Designing a minibinder against a sponge phosphatidylethanolamine-binding protein

The surface covered on this phosphatidylethanolamine-binding protein from Heteroscleromorpha is made mostly of loops, bordered by strands and a helix near the end of the chain. It mixes prolines, glycines and aromatic rings with a few charged side chains. A 69-residue minibinder lies across it, making contact through its first two helices. All structures and binding effects described here are predicted by computation, and none is measured in a laboratory.

Target sequence: MLKSVISTTPLMPLKYTRIYGRIKPKMASFADKFRDNGCVPDVVDTVPSAQAQVVYNGKEVECGAVFTPTQVQNPPQITWPAESGALYTLIMTDPDAPSRTDNKFAEWRHWLVYNIQGSDVSTGSTLCEYIGSGPPKGTGLHRYIFLVFKQPGSITPDEPRLGLSTKDRNNTKARDFVSKYNLTGPIAGNMYQAEWDDYVPKLYASLN

Starting binder: QYVVLSEDDEEFFVKFFKKALKAMLKENGGKFTPELRKELYLDMKGVIKYYMGNVPDELLQKILEKVLQ

Predicted complex (target, then binder):
Amino acid sequence: MLKSVISTTPLMPLKYTRIYGRIKPKMASFADKFRDNGCVPDVVDTVPSAQAQVVYNGKEVECGAVFTPTQVQNPPQITWPAESGALYTLIMTDPDAPSRTDNKFAEWRHWLVYNIQGSDVSTGSTLCEYIGSGPPKGTGLHRYIFLVFKQPGSITPDEPRLGLSTKDRNNTKARDFVSKYNLTGPIAGNMYQAEWDDYVPKLYASLN
Amino acid sequence: QYVVLSEDDEEFFVKFFKKALKAMLKENGGKFTPELRKELYLDMKGVIKYYMGNVPDELLQKILEKVLQ
């Protein structure tokens, strides 16, 4: 009747745990990264209250990270801290149209979904279909900014729906949509940067 | 089917593509080849379509000539 049972004890030195656990620069630096990329004041008046989680094909966006147009062809998974029963508007915008130094056509509206229940974008109504990054060759990095706003209730935008075409995407302002529909926030946001890759000509050819 | 560019928009695109050409040349070892010229032309057509709409090839050639001045 003798079976030894080996007790397990914690074997990892606390020193490794303390060193590893002492630094959470990702969470501590979101507001700084968002601000350092000039998203305030270029697109919004305040830093988002939280970082939205944005994932392209299993790769999470760290604020300010560089992605390629190829990597962002299709809509990301995106979630944020949502209040129960609230409705949200998601806007994705590029203020660097046609470049960061020559932005005459800013902003370029990449995506807009409204009446989103909680954080489930699929429950929302799409005003502007998702178009991935199309930065012109030779213009360097453009900013692609996700902004989430709380709605005062259900909204019914009077703007025409934008499909996979370039019409009416330029010369927008996220601020104007926010003001017009009395949105609150941004309660969440994130951003990446991208420059031209060889997908961009395919994108331009695919749009009406 | 074609849009008309204002003089201000034409001038903007000339300045814009001069800057873009400078970056493209740097990437291409400073060499302005027939292949780079064709690439620039196609890029101009795509970009102007993206922001303004389709324009005649004659206008694209006019802008390109000014970019290369």

Each step makes one or more replacements in the best design so far and is compared with that design. Residues mentioned with numbers up to 69 belong to the binder, and those with higher numbers to the target.

1. The first step is K19L/V47Q. In the binder's first helix, Lys19 forms a salt bridge with the target's Asp102, while Val47 in the second rests against Pro136 and Tyr204. The pair is predicted to diminish binding sharply and is dropped. Leu19 makes no lasting contact, and Gln47 keeps valine's partners. Losing the charge pair and placing an amide against nonpolar rings may both be costly.

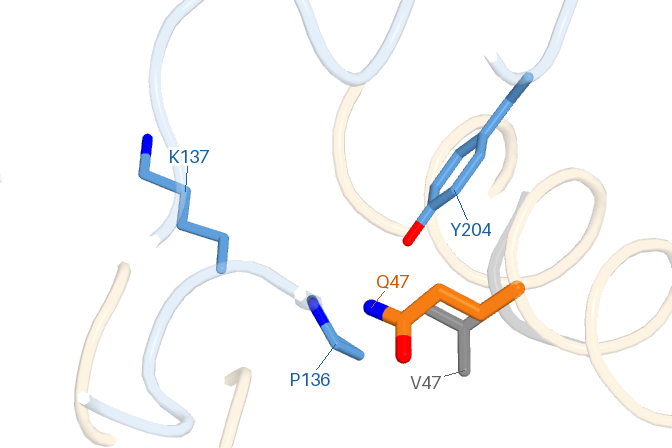
V47Q beside the target's Pro136, Lys137 and Tyr204, with the old side chain gray, the new one orange and target residues blue. Each close-up shows one of several predicted models, with close polar atoms joined by dashes; some don't hold up in repeat predictions, and the text doesn't count them.

2. V4E/A23E/V47F/M52A alters a loop valine that makes no steady contact, Ala23 against Gly138, Val47 again, and Met52 against Phe105. The variant comes out far behind in the prediction. Glu4, Glu23 and Ala52 have no steady partners, and Phe47 trades Tyr204 for Pro98. Phe16 also loses Pro136, so the new ring may be crowding its neighbor, although no replacement is tested alone.

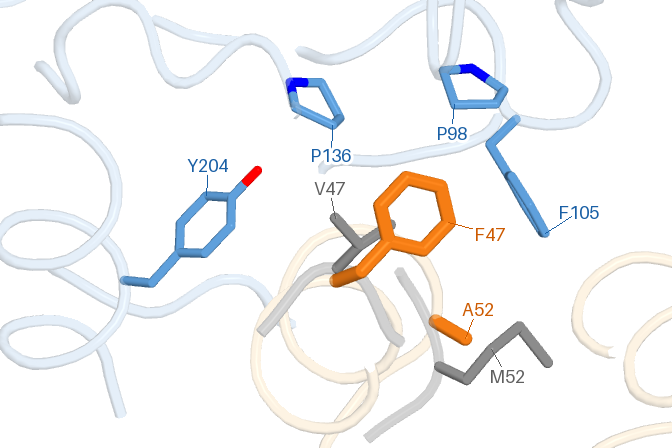
V47F and M52A with the target's Pro98, Phe105, Pro136 and Tyr204.

3. In D9Y/F12I, the outgoing Asp9 pairs with Lys104, and Phe12 lies among Pro98, Asp102, Lys104 and Phe105. By the model, the result is much less likely to bind. Tyr9 reaches Phe105 and hydrogen-bonds to Asn171, but Ile12 retains only Lys104 and Phe105. The salt bridges from positions 9 and 19 both disappear, and the new contacts apparently cannot compensate.

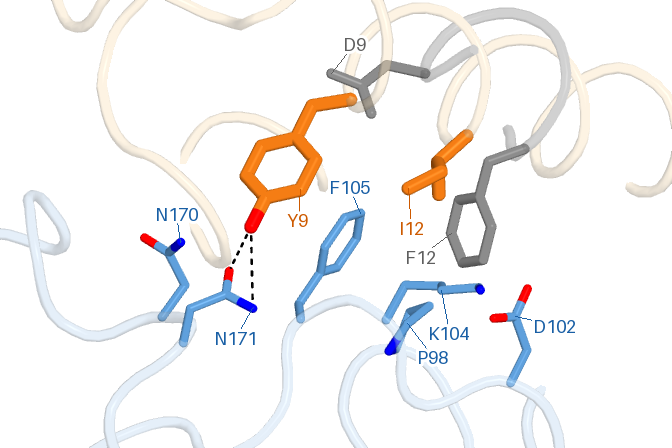
F12I and D9Y near the target's Pro98, Asp102, Lys104, Phe105, Asn170 and Asn171.

4. Next comes E27G/V47Y/K49R/Y50F. Glu27 grazes Lys137, Val47 meets Pro136 and Tyr204, Lys49 hydrogen-bonds to the backbone of Tyr204 and Leu207, and Tyr50 sits among Trp108, Thr166, Tyr204 and Leu207. The set is predicted to diminish binding. Phe50 adds Ile131 and Gly134, and Tyr47 reaches Lys137, but Arg49 gives up lysine's hydrogen bonds and Glu39 loses its salt bridge to Lys137. Those losses, perhaps with a helix loosened by glycine, could outweigh the gains.

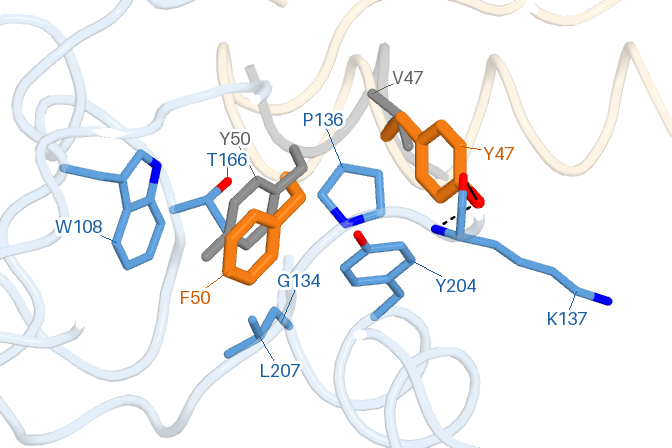
Y50F and V47Y among the target's Trp108, Gly134, Pro136, Lys137, Thr166, Tyr204 and Leu207.

5. F13E replaces a ring in the first helix that leans on the target's Phe105. The model rates this design less likely to bind. Glu13 only brushes Phe105, and a carboxylate is probably an unfavorable neighbor for that nonpolar side chain.

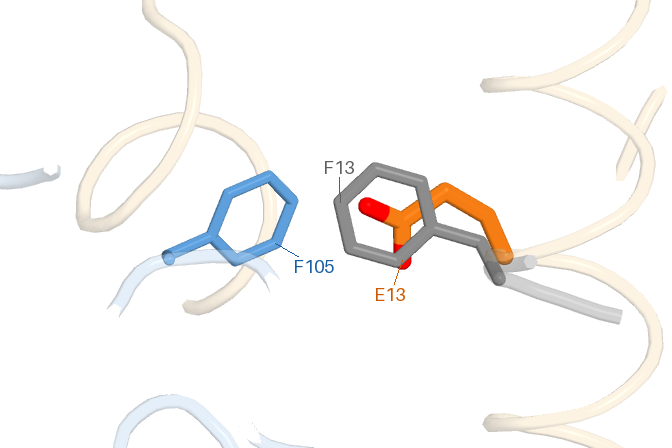
F13E next to the target's Phe105.

6. F16V/V47I changes the residues flanking the target's Pro136: Phe16 also touches Pro98 and Thr139, and Val47 also touches Tyr204. The combination comes out behind in the prediction. Val16 reaches only Asp102, while Ile47 keeps Pro136 but loses Tyr204. Valine seems too short to span the two prolines, though the isoleucine may share the cost.

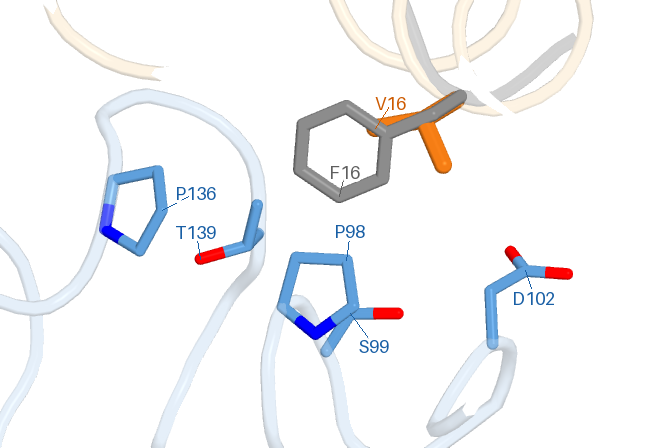
F16V with the target's Pro98, Ser99, Asp102, Pro136 and Thr139.

7. D8L/F12Y/M24I/Y51K involves Asp8, at the fringe of Lys104; Phe12, between Pro98 and Phe105; Met24, against Lys137; and Tyr51, which contacts Ala97, Pro98, Phe105 and Trp108. Together they are predicted to diminish binding greatly. The model cannot place this binder on the target with confidence, so there are no reliable contacts to explain the result.

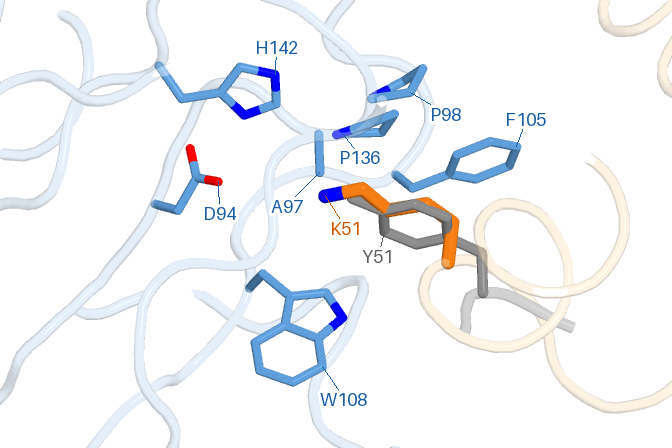
Y51K with the target's Asp94, Ala97, Pro98, Phe105, Trp108, Pro136 and His142.

8. F13W/F16L/A23I/V47I exchanges nonpolar residues for others, where Phe13 meets Phe105, Phe16 spans the prolines, Ala23 meets Gly138, and Val47 meets Pro136 and Tyr204. This design falls far behind in the prediction. Trp13 still touches Phe105, but Leu16 keeps only Pro98, Ile47 only Pro136, and Ile23 nothing. The surface appears to need particular shapes as well as hydrophobicity.

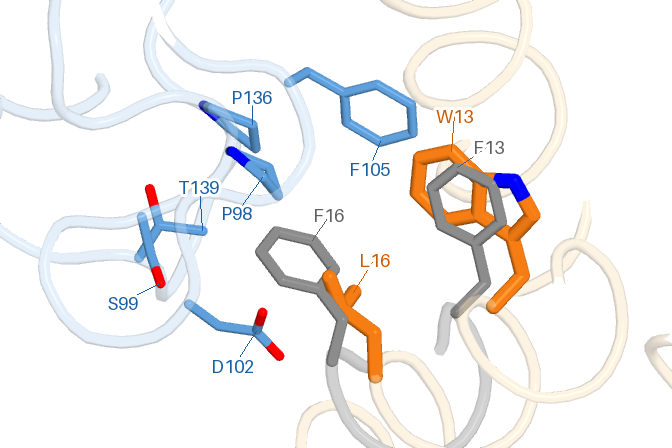
F16L and F13W beside the target's Pro98, Ser99, Asp102, Phe105, Pro136 and Thr139.

9. F12Q/A20P removes the ring between Pro98 and Phe105 and replaces an alanine that skims Lys137 and Gly138. The variant is less likely to bind, by the model. Gln12 touches only Lys104, Pro20 has no steady partner, and the Lys19 salt bridge is gone. Reduced packing is a plausible cause, as is a proline disturbing the first helix.

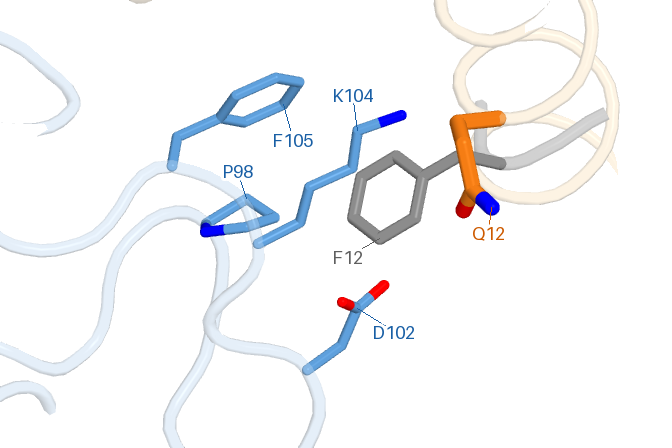
F12Q among the target's Pro98, Asp102, Lys104 and Phe105.

10. F12A/Y51R replaces two rings that share the target's Pro98 and Phe105, one from each helix. The prediction puts it well behind the best design so far. Ala12 loses Pro98 and Asp102. Arg51 forms a salt bridge with Asp94 and a hydrogen bond with His142, but leaves Pro98 and Phe105. The new polar bonds may not repay the lost packing and the cost of stripping water from arginine.

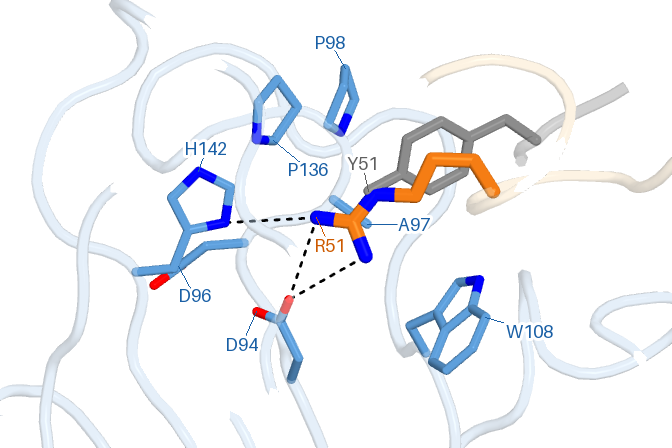
Y51R near the target's Asp94, Asp96, Ala97, Pro98, Trp108, Pro136 and His142.

11. With E27W/Y51E, the residues replaced are the glutamate at the edge of Lys137 and the tyrosine against Ala97, Pro98, Phe105 and Trp108. Predicted binding is essentially unchanged, and the pair is not kept. Trp27 finds no partner, while Glu51 retains Pro98 and its backbone hydrogen bond to Asn170. The contacts do not explain this tolerance, but a ring at position 51 seems dispensable here.

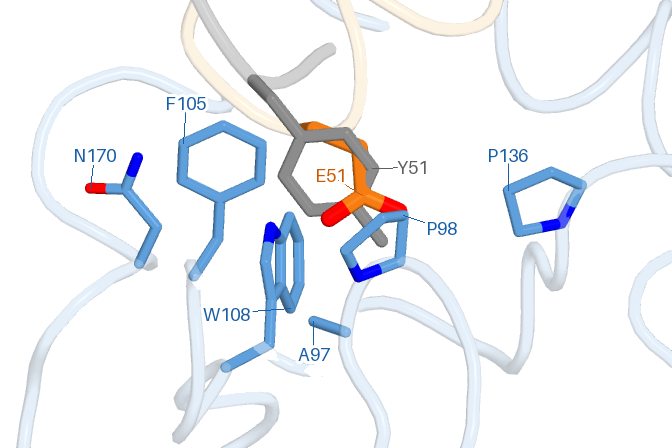
Y51E with the target's Ala97, Pro98, Phe105, Trp108, Pro136 and Asn170.

12. F13D returns to the ring that rests on Phe105. This single replacement is predicted to diminish binding severely. Asp13 makes no steady contact, and the Lys19 salt bridge is lost, although Glu27 gains one with Lys137. Aspartate is shorter than glutamate and less suited to a helix, which may explain its larger penalty.

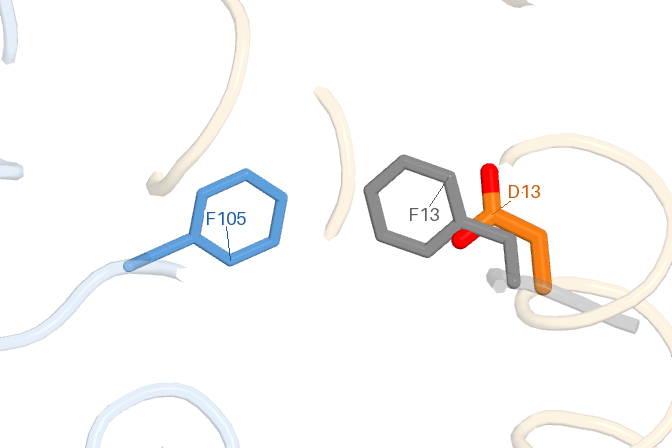
F13D beside the target's Phe105.

13. F12N changes only the phenylalanine lying among Pro98, Asp102, Lys104 and Phe105. It comes out behind in the prediction. Asn12 holds on to Lys104 alone, and Lys19 again loses its bridge to Asp102. The ring probably both covers this loop and helps seat the first helix against it.

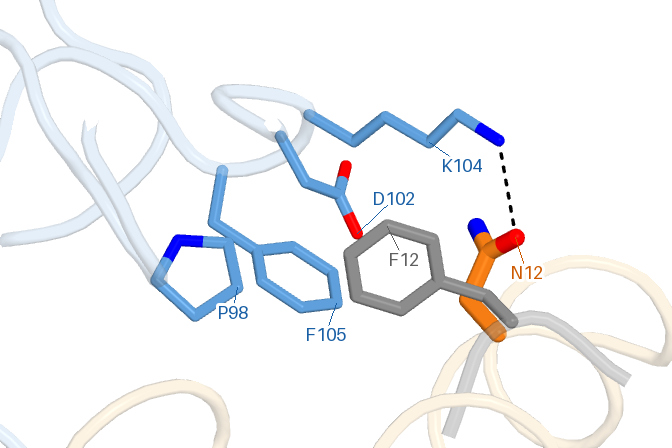
F12N with the target's Pro98, Asp102, Lys104 and Phe105.

14. F13Q puts a neutral amide where Phe13 meets Phe105. By the model, the variant is about as likely to bind as before, so Phe13 stays. Gln13 makes only glancing contact with Phe105, just as glutamate does. The comparison suggests that the acidic replacements suffer more from their charge than from the missing ring.

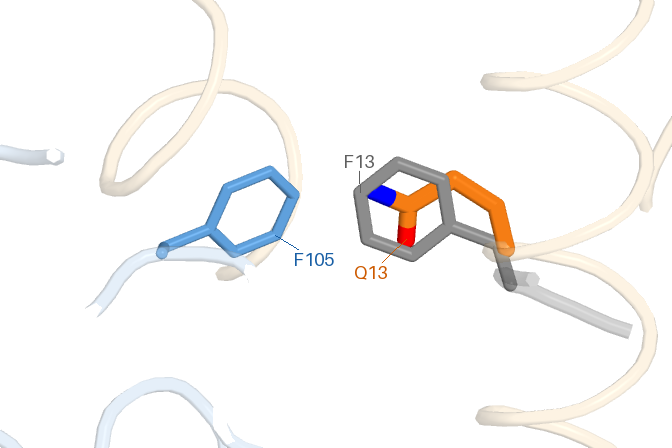
F13Q alongside the target's Phe105.

15. D9N/Y50F neutralizes the partner of Lys104 and removes the hydroxyl from the ring among Trp108, Thr166, Tyr204 and Leu207. The pair is predicted to boost binding, and both replacements are carried forward. Asn9 hydrogen-bonds to Lys104 and touches Phe105. Phe50 trades Thr166 for Gly134, and its backbone hydrogen-bonds to Trp108. A plain ring may suit this largely nonpolar pocket, but Y50F also appears in step 4, and neither replacement can be credited alone.

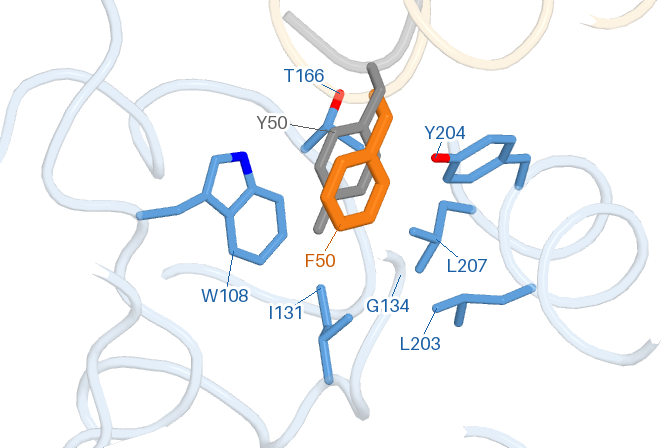
Y50F among the target's Trp108, Ile131, Gly134, Thr166, Leu203, Tyr204 and Leu207.

16. F16W/G46R enlarges the ring on Pro98, Pro136 and Thr139, along with a second-helix glycine that grazes Tyr204. The model finds the result far less likely to bind. Trp16 gains Ser99 and Asp102 but loses Pro136. Arg46 lies against Tyr204, which Val47 and Lys49 no longer engage, and the Glu39 salt bridge breaks. The added bulk may push the second helix out of position.

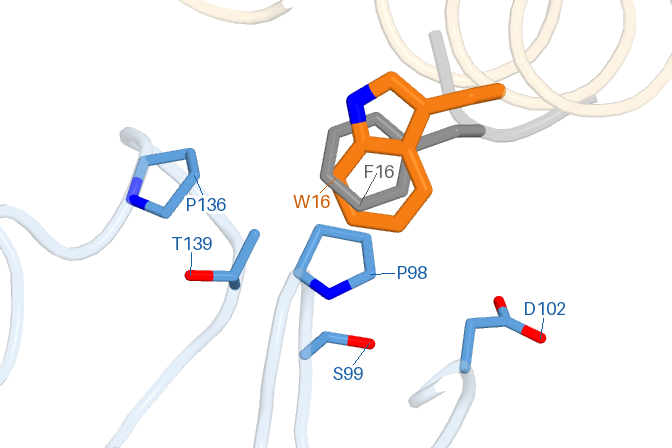
F16W near the target's Pro98, Ser99, Asp102, Pro136 and Thr139.

17. A20R lengthens a first-helix residue that has no steady contact in the best design so far. It comes out ahead in the prediction and is retained. Arg20 lies along the target's Lys137, bringing like charges close together. Contact between the long side chains may outweigh their repulsion, perhaps helped by the binder's Glu39, which pairs with the same lysine.

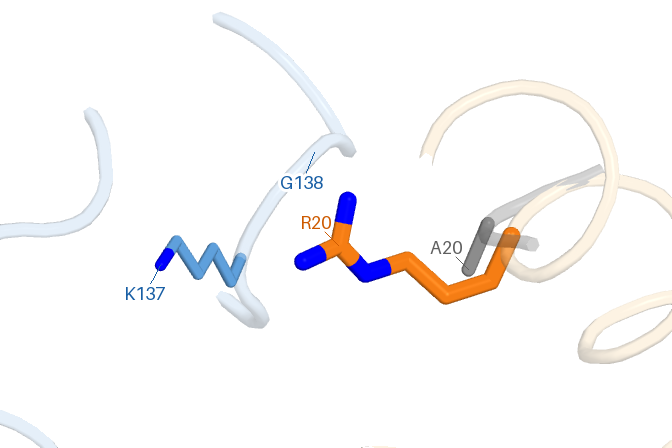
A20R with the target's Lys137 and Gly138.

18. In A23Q/D43E/M52A/V55A, only Met52, against Phe105, starts with a steady contact. The set is predicted to boost binding and is adopted. Gln23 rests on Gly138 and hydrogen-bonds to its backbone, Glu43 just reaches Lys137, Ala52 still touches Phe105, and Ala55 stays clear of the target. Phe50 also picks up Ile131. The new hydrogen bond is a plausible contributor, but the replacements are not separated.

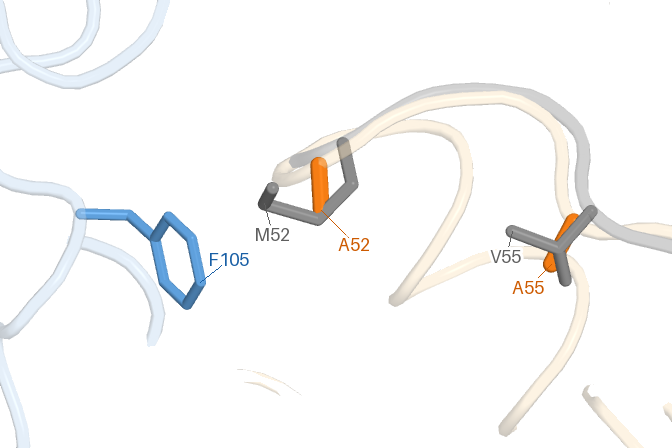
M52A and V55A with the target's Phe105.

The best design overall carries D9N/A20R/A23Q/D43E/Y50F/M52A/V55A. It comes out far ahead of the starting binder in the prediction, and its interface is modelled with confidence.

Final binder: QYVVLSEDNEEFFVKFFKKRLKQMLKENGGKFTPELRKELYLEMKGVIKFYAGNAPDELLQKILEKVLQ

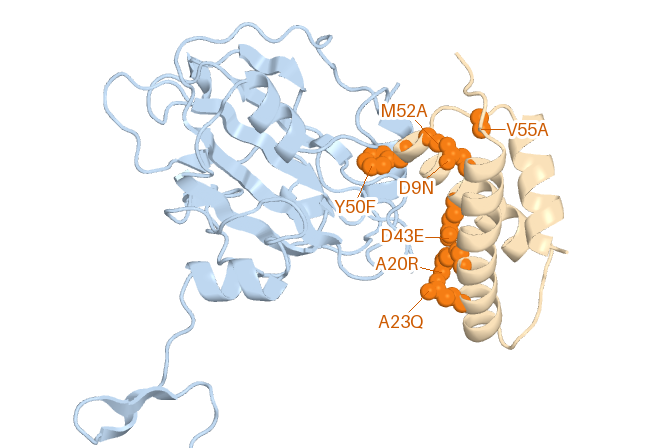
The whole final complex, with the target pale blue, the binder pale orange and side chains that differ from the start as orange spheres.

The predictions favor a binder that covers the target's prolines and aromatic rings with closely fitting side chains. Phenylalanine suits position 12, against Pro98 and Phe105, and position 16, across Pro98 and Pro136. The second helix does best with valine at 47 and phenylalanine at 50, the latter between Trp108, Tyr204 and Leu207. Of these four positions, only 12 is tested alone. Position 13 accepts phenylalanine or neutral glutamine, and Tyr51 packs broadly but seems replaceable by glutamate.

Around this core, the favored design places Asn9 at Lys104, Lys19 at Asp102, Arg20 and Glu39 at Lys137, and Gln23 and Lys49 at the target's backbone. The predictions argue against acids at 13 and a small polar residue at 12. On the weaker evidence of combined replacements, they also discourage resizing 16 or 47, adding bulk at 46, and putting proline at 20 or a positive charge at 51.